A binder for this site on a bacterial ParE-like toxin domain-containing protein faced a mixed chemical problem. Hydrophobic side chains from helices and strands lay among charged and amide groups, so covering the greasy surface meant also accommodating polar neighbours that are costly to bury without a partner.

Target sequence: MISRTAERFRKLLADLPKETQRQAREAYAQFKKDPYYPGLHFKRVHSKRPIYAVRISREYRALGIQQDSEIIWFWVGSHTDYDNILKQLRHA

Starting nanobody (VHH): QLQLVESGGGLVQAGGSMRLSCAASGSITGYFMGWHRQAPGKQRELVAAILYSSALYDDSVKGRFTISRDNTKNTVYLQMNSLKVEDTAVYYCARSSILDFDEYYWGQGTQVTVSS

A model of the two together, with the target as the first chain:
Amino acid sequence: MISRTAERFRKLLADLPKETQRQAREAYAQFKKDPYYPGLHFKRVHSKRPIYAVRISREYRALGIQQDSEIIWFWVGSHTDYDNILKQLRHA
Amino acid sequence: QLQLVESGGGLVQAGGSMRLSCAASGSITGYFMGWHRQAPGKQRELVAAILYSSALYDDSVKGRFTISRDNTKNTVYLQMNSLKVEDTAVYYCARSSILDFDEYYWGQGTQVTVSS
């Protein structure tokens, strides 16, 4: 699985605390080595759409969507916003 | 059909401030609401966007521009401080889907002109 980031994801990440940015870089490096490393909590989060989440830290999550043979990371943000996004997506 | 109407643009001297508003005819909750700008002869570029409490900014405006929203008024704002001549452009409000990155609803635009 090829892993890519959308411009929107990179800009969202750049606006987060520097500690979180470092944690995201570490998570991305670990994802490239082994997507199923338990600390990543890499999992599908929508039953119909190929939407996946990883844990950046206790308070931050990232969302990606699978298209063909690659995953595109399109959002990163707080756990609260993540919960709201998942609720919104379940109704779509 | 969703309509987005920008206001607040005009002429301002470099170093000045200006606030843009975008009124939506429908709900903006759960969408990326954003500001894009297009200078003469250039492609339209993203300036800032907001989804819930998550905001993003183009590097050229960080620390100078602030995006905000008022969900009770279905309105998005762009506070522009320390304006530069290179900020001169037509500014467009946009709504985009979280998942369909290329699907946009656009406003008609408002001109911002920064004079030296």

All structures and binding effects here were computed, not measured. Residues are numbered sequentially along each chain, not by an antibody scheme. Each round was built on, and compared with, the best design so far.

The first round made Y57H in the nanobody's CDR2, where the tyrosine had rested against target D15. By the model's reckoning, the variant was a stronger binder than the starting design. H57 formed a backbone hydrogen bond to D15, suggesting that the smaller ring let the main chain approach this helical acid. The mutation was kept.

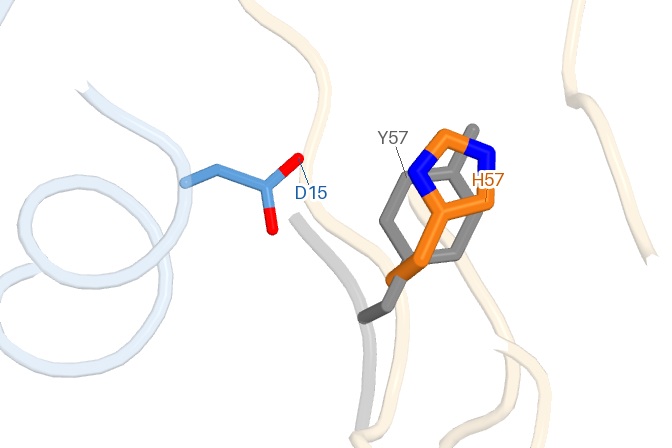
Y57H beside target D15, with the old side chain gray, the new one orange and target residues blue, as in all close-ups. In every panel, a dashed line is a polar contact in that particular model; the discussion ignores those that don't recur across predictions.

Next, F32Y added a hydroxyl to a CDR1 ring that lay against target R8 and L12. With it, predicted binding held about steady, and F32 stayed. Y32 kept the R8 contact but lost L12, while binder Y104 gained a hydrogen bond to R8, so gain and loss may have cancelled.

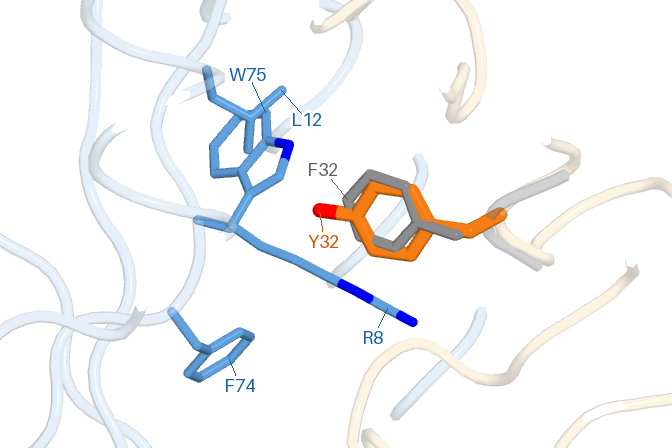
F32Y with target R8, L12, F74 and W75.

S54M replaced a CDR2 serine that hydrogen-bonded to target D81 through both backbone and side chain. Under this mutation, modelled binding was far worse. The variant could not be placed reliably on the target. Methionine lacks the hydroxyl and was probably too long for the space.

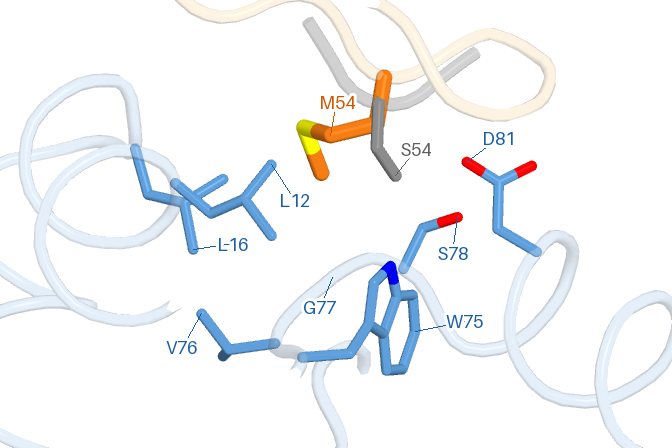
S54M laid onto the earlier pose, near target L12, W75 and D81.

L56D put an acid in CDR2 where leucine had nestled among target R8, K11 and L12. The model rated the variant a far weaker binder and found no dependable pose. Despite the positive charges nearby, this spot seemed to need a hydrophobic group against L12 and the carbon stems of the two basic residues.

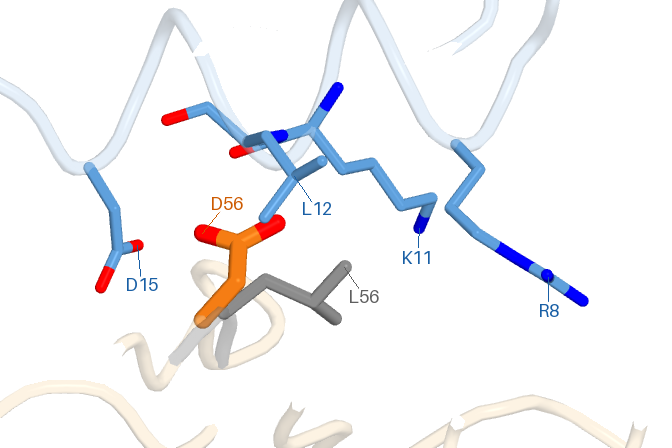
L56D overlaid on the earlier pose, with target R8, K11, L12 and D15.

A55T enlarged a CDR2 alanine that only grazed target L12 and D15. With A55T, predicted binding improved. T55 hydrogen-bonded to D15, so a short polar side chain apparently put an underused position to work. It was carried forward alongside Y57H.

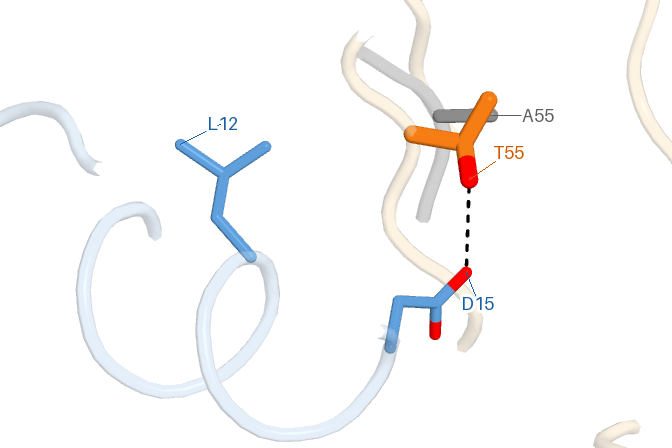
A55T beside target L12 and D15.

H57Y then restored the original tyrosine, at a point when the histidine bonded to target D15 through both backbone and side chain. Under the reversion, computed binding was worse. Y57 merely leaned on D15, and binder framework residue K62 lost its hydrogen bond to the backbone of target A14. This supported a preference for the smaller polar ring, and H57 remained.

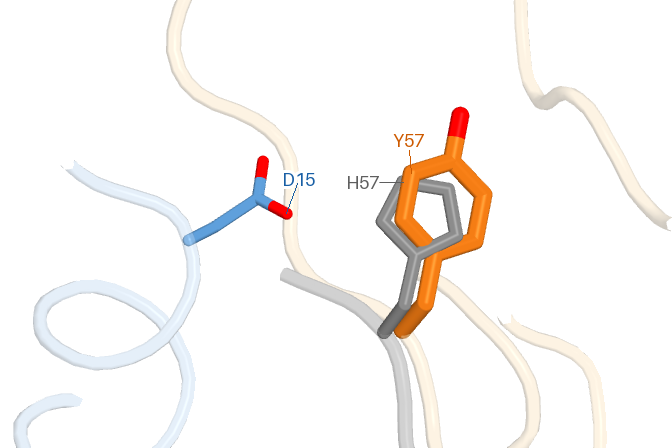
H57Y next to target D15.

Round seven combined S54F+F101E+Y104L. S54 had been hydrogen-bonding to target W75 and D81, while in CDR3, F101 lay against target F74 and Y104 brushed target R8. By the model's estimate, this was a far weaker binder than the best design so far. No trustworthy pose emerged and the effects could not be separated, although a bulky residue at position 54 echoed S54M.

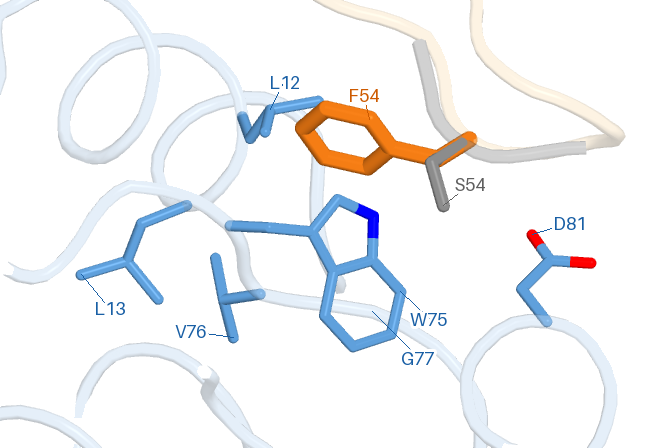
S54F laid onto the earlier pose, near target L12, W75 and D81.

F32M swapped the ring contacting target R8 and L12 for a flexible chain. With it, predicted binding weakened. M32 touched only R8, and although binder F101 also reached R8, hydrogen bonds from binder S54 to target W75 and binder S96 to target R8 disappeared. Since tyrosine had given up L12 without a net penalty, the aromatic ring itself may have mattered, perhaps by bracing neighbouring loops.

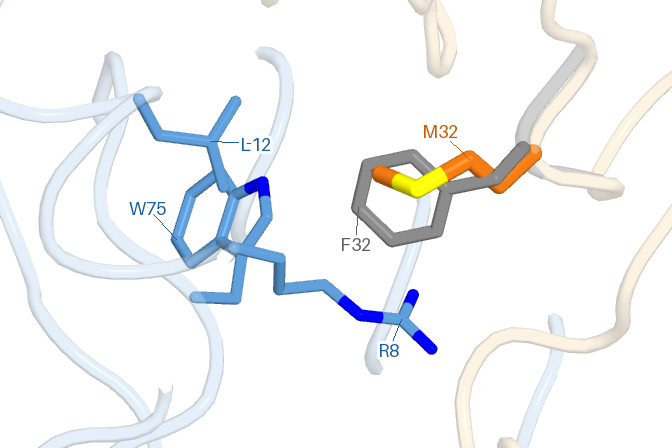
F32M with target R8, L12 and W75.

L99D altered a CDR3 leucine seated against target I51, F74 and L89. Under L99D, modelled binding was far worse, with no reliable placement of the nanobody. A carboxylate on that hydrophobic patch would presumably have shed water without finding a polar partner.

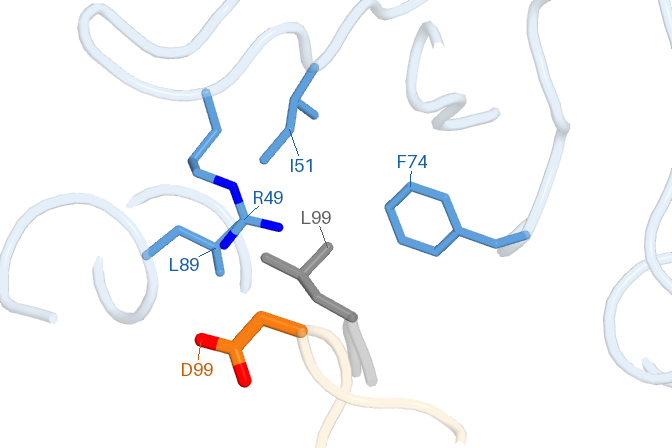
L99D overlaid on the earlier pose, with target R49, I51, F74 and L89.

L56R+L99F+Y104W changed the leucine on target R8, K11 and L12, the leucine on target I51, F74 and L89, and the tyrosine skimming R8. The model judged the variant a far weaker binder. R56 formed a salt bridge with target D15 but left R8 and L12, F99 kept its patch and added target R49, and W104 stayed marginal. Some contacts appeared elsewhere, but binder L51 lost target I85, and binder S54 lost its bond to target W75 and its backbone bond to target D81. Together, the larger residues may have unseated CDR2.

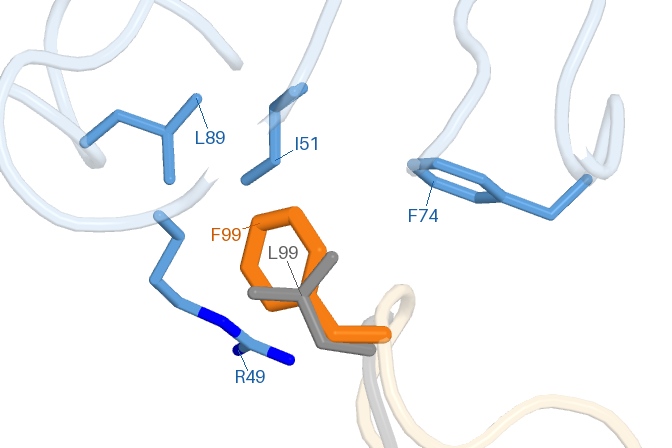
L99F with target R49, I51, F74 and L89.

Y52S+S53N+T55L reworked CDR2. Y52 had covered target D81, N84 and I85 and hydrogen-bonded to target Q88, while S53 bonded to D81 and T55 to target D15. With these mutations, predicted binding weakened sharply, and no convincing pose was found. Removing a broad ring while altering its hydrogen-bonding neighbours probably cost too much, though no single mutation could be blamed.

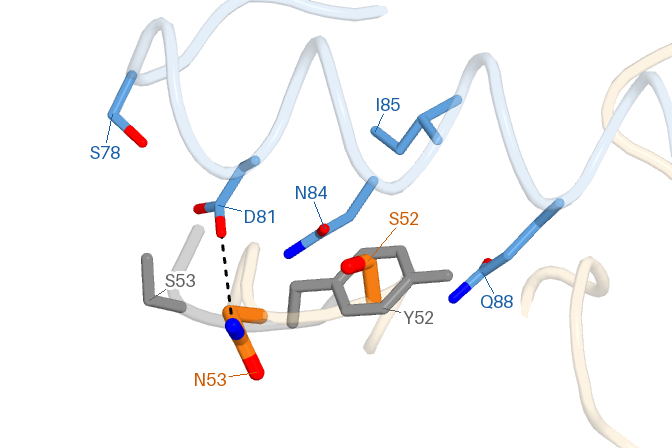
Y52S+S53N near target D81, N84, I85 and Q88.

F101V shrank the CDR3 residue lying on target F74. Under this mutation, computed binding was essentially unaffected, and F101 was retained. V101 made no lasting contact with the target, which implied that the ring's contact with F74 had contributed little.

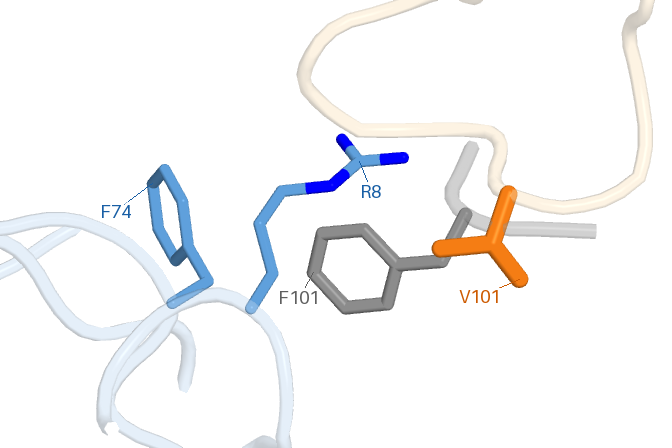
F101V with target R8 and F74.

F32Y+S53T+F101P spanned all three CDRs, where F32 had touched target R8 and L12, S53 had bonded to target D81, and F101 had met target F74. By the model's reckoning, the variant was a stronger binder, and it became the best design so far. Y32 stayed on R8, T53 kept the D81 bonds and added packing there, and P101 lay against R8 with a backbone hydrogen bond to it. Binder H57 lost its backbone bond to target D15, and binder S96 its bond to R8. Threonine and proline may have stiffened their loops in useful shapes, but neither was tested alone.

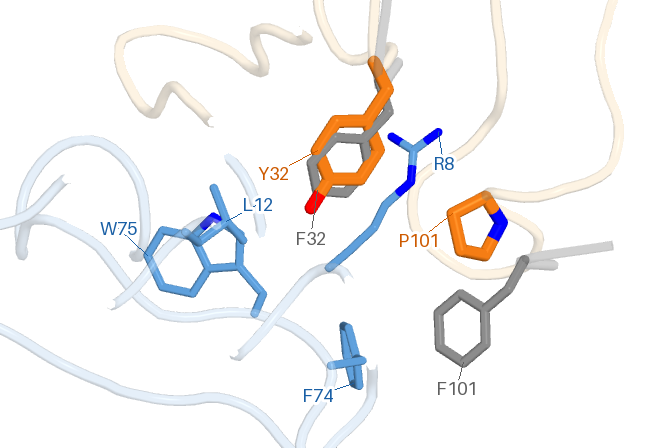
F32Y+F101P with target R8, L12, F74 and W75.

T55V+H57K+P101D replaced the residues hydrogen-bonding to target D15 and the proline on target R8. With this set, predicted binding weakened. V55 and K57 made only glancing contacts. D101 formed a salt bridge with R8, binder S96 and S97 gained hydrogen bonds to it, and binder L46 reached target K11. Those gains apparently could not offset losing the bonds to D15, although removing the proline may also have hurt.

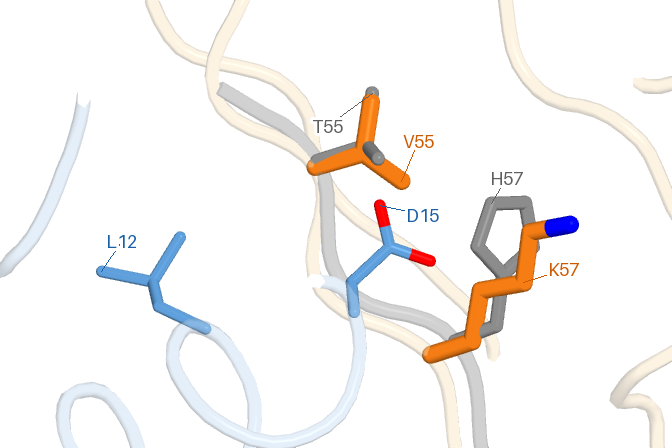
T55V+H57K beside target L12 and D15.

G30F+Y32F+S96G changed a CDR1 glycine whose backbone bonded to target Q88, the tyrosine on target R8, and a CDR3 serine at the fringe of R8. Under these mutations, modelled binding was far worse. F30 pressed on Q88 in place of that bond, F32 regained target L12, and G96 had no stable contact. Binder S97 gained a backbone bond to R8, but binder Y52 lost its Q88 bond and P101 left R8. Crowding near Q88 and a looser CDR3 were plausible, unseparated causes.

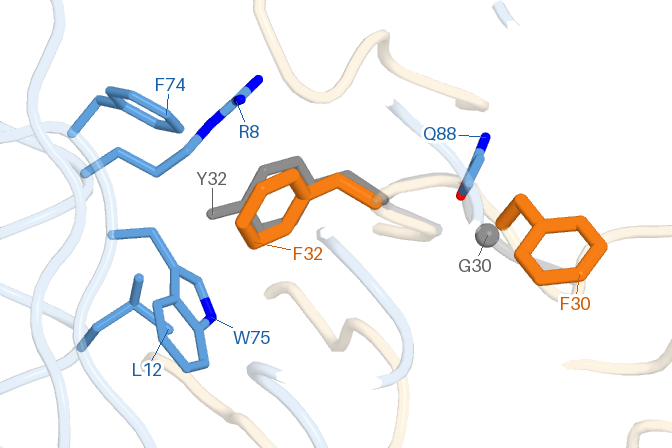
G30F+Y32F with target R8, L12, F74, W75 and Q88.

Y52D replaced the ring that spanned target D81, N84 and I85 and bonded to target Q88. The model made this variant a far weaker binder. D52 touched N84, I85 and Q88, but the pose shifted. Binder Y32 and L51 found new contacts on a target strand, while binder T53 lost its backbone bond to D81 and S54 lost its bonds there altogether. Lost ring packing and repulsion from D81 probably displaced the loop.

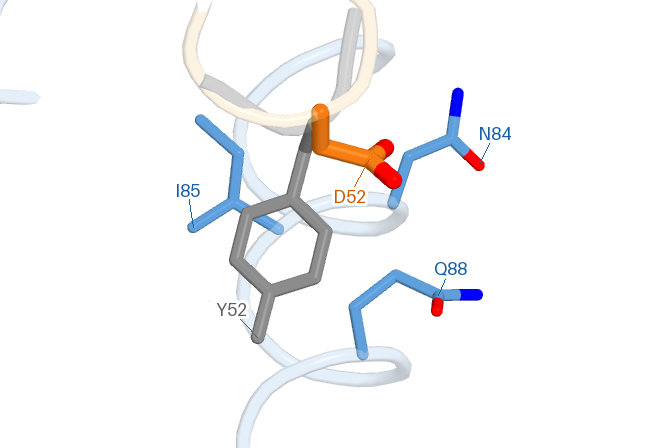
Y52D with target N84, I85 and Q88, the old binder laid onto the new pose.

Y104F removed a CDR3 hydroxyl from a residue that by then hydrogen-bonded to target R8. With Y104F, predicted binding held roughly steady, so Y104 stayed. F104 only brushed R8, suggesting that this bond was worth little, perhaps because water could replace it.

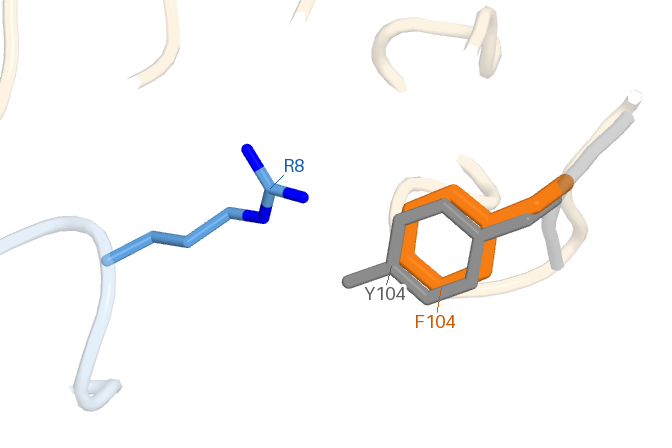
Y104F beside target R8.

The best design overall carried F32Y+S53T+A55T+Y57H+F101P. It was predicted to bind far better than the starting nanobody, with a confidently modelled interface.

Final sequence: QLQLVESGGGLVQAGGSMRLSCAASGSITGYYMGWHRQAPGKQRELVAAILYTSTLHDDSVKGRFTISRDNTKNTVYLQMNSLKVEDTAVYYCARSSILDPDEYYWGQGTQVTVSS

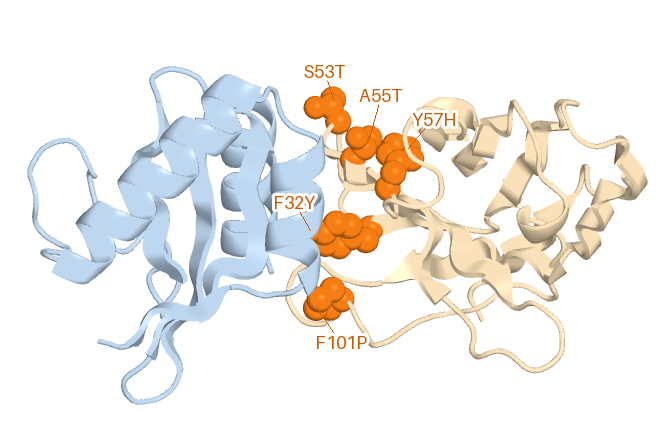
The final complex, with the target pale blue, the binder pale orange and side chains that differ from the start as orange spheres.

Taken together, the predictions favored an interface carried by CDR2 and a hydrophobic stretch of CDR3. In CDR2, that meant tyrosine at 52 across the target helix bearing D81 to Q88, small hydroxyl residues at 53 and 54 for target D81, threonine at 55 and histidine at 57 for target D15, and leucine at 56 against target R8, K11 and L12. In CDR3, L99 and the unmutated I98 covered the patch around target F74. Near target R8, the predictions favored an aromatic ring at binder position 32 and, in combination with other mutations, proline at 101, while tolerating valine at 101 or phenylalanine at 104. They disfavored acids at binder positions 52, 56 and 99, bulk at 54, and combinations that gained a salt bridge while giving up established packing or hydrogen bonds.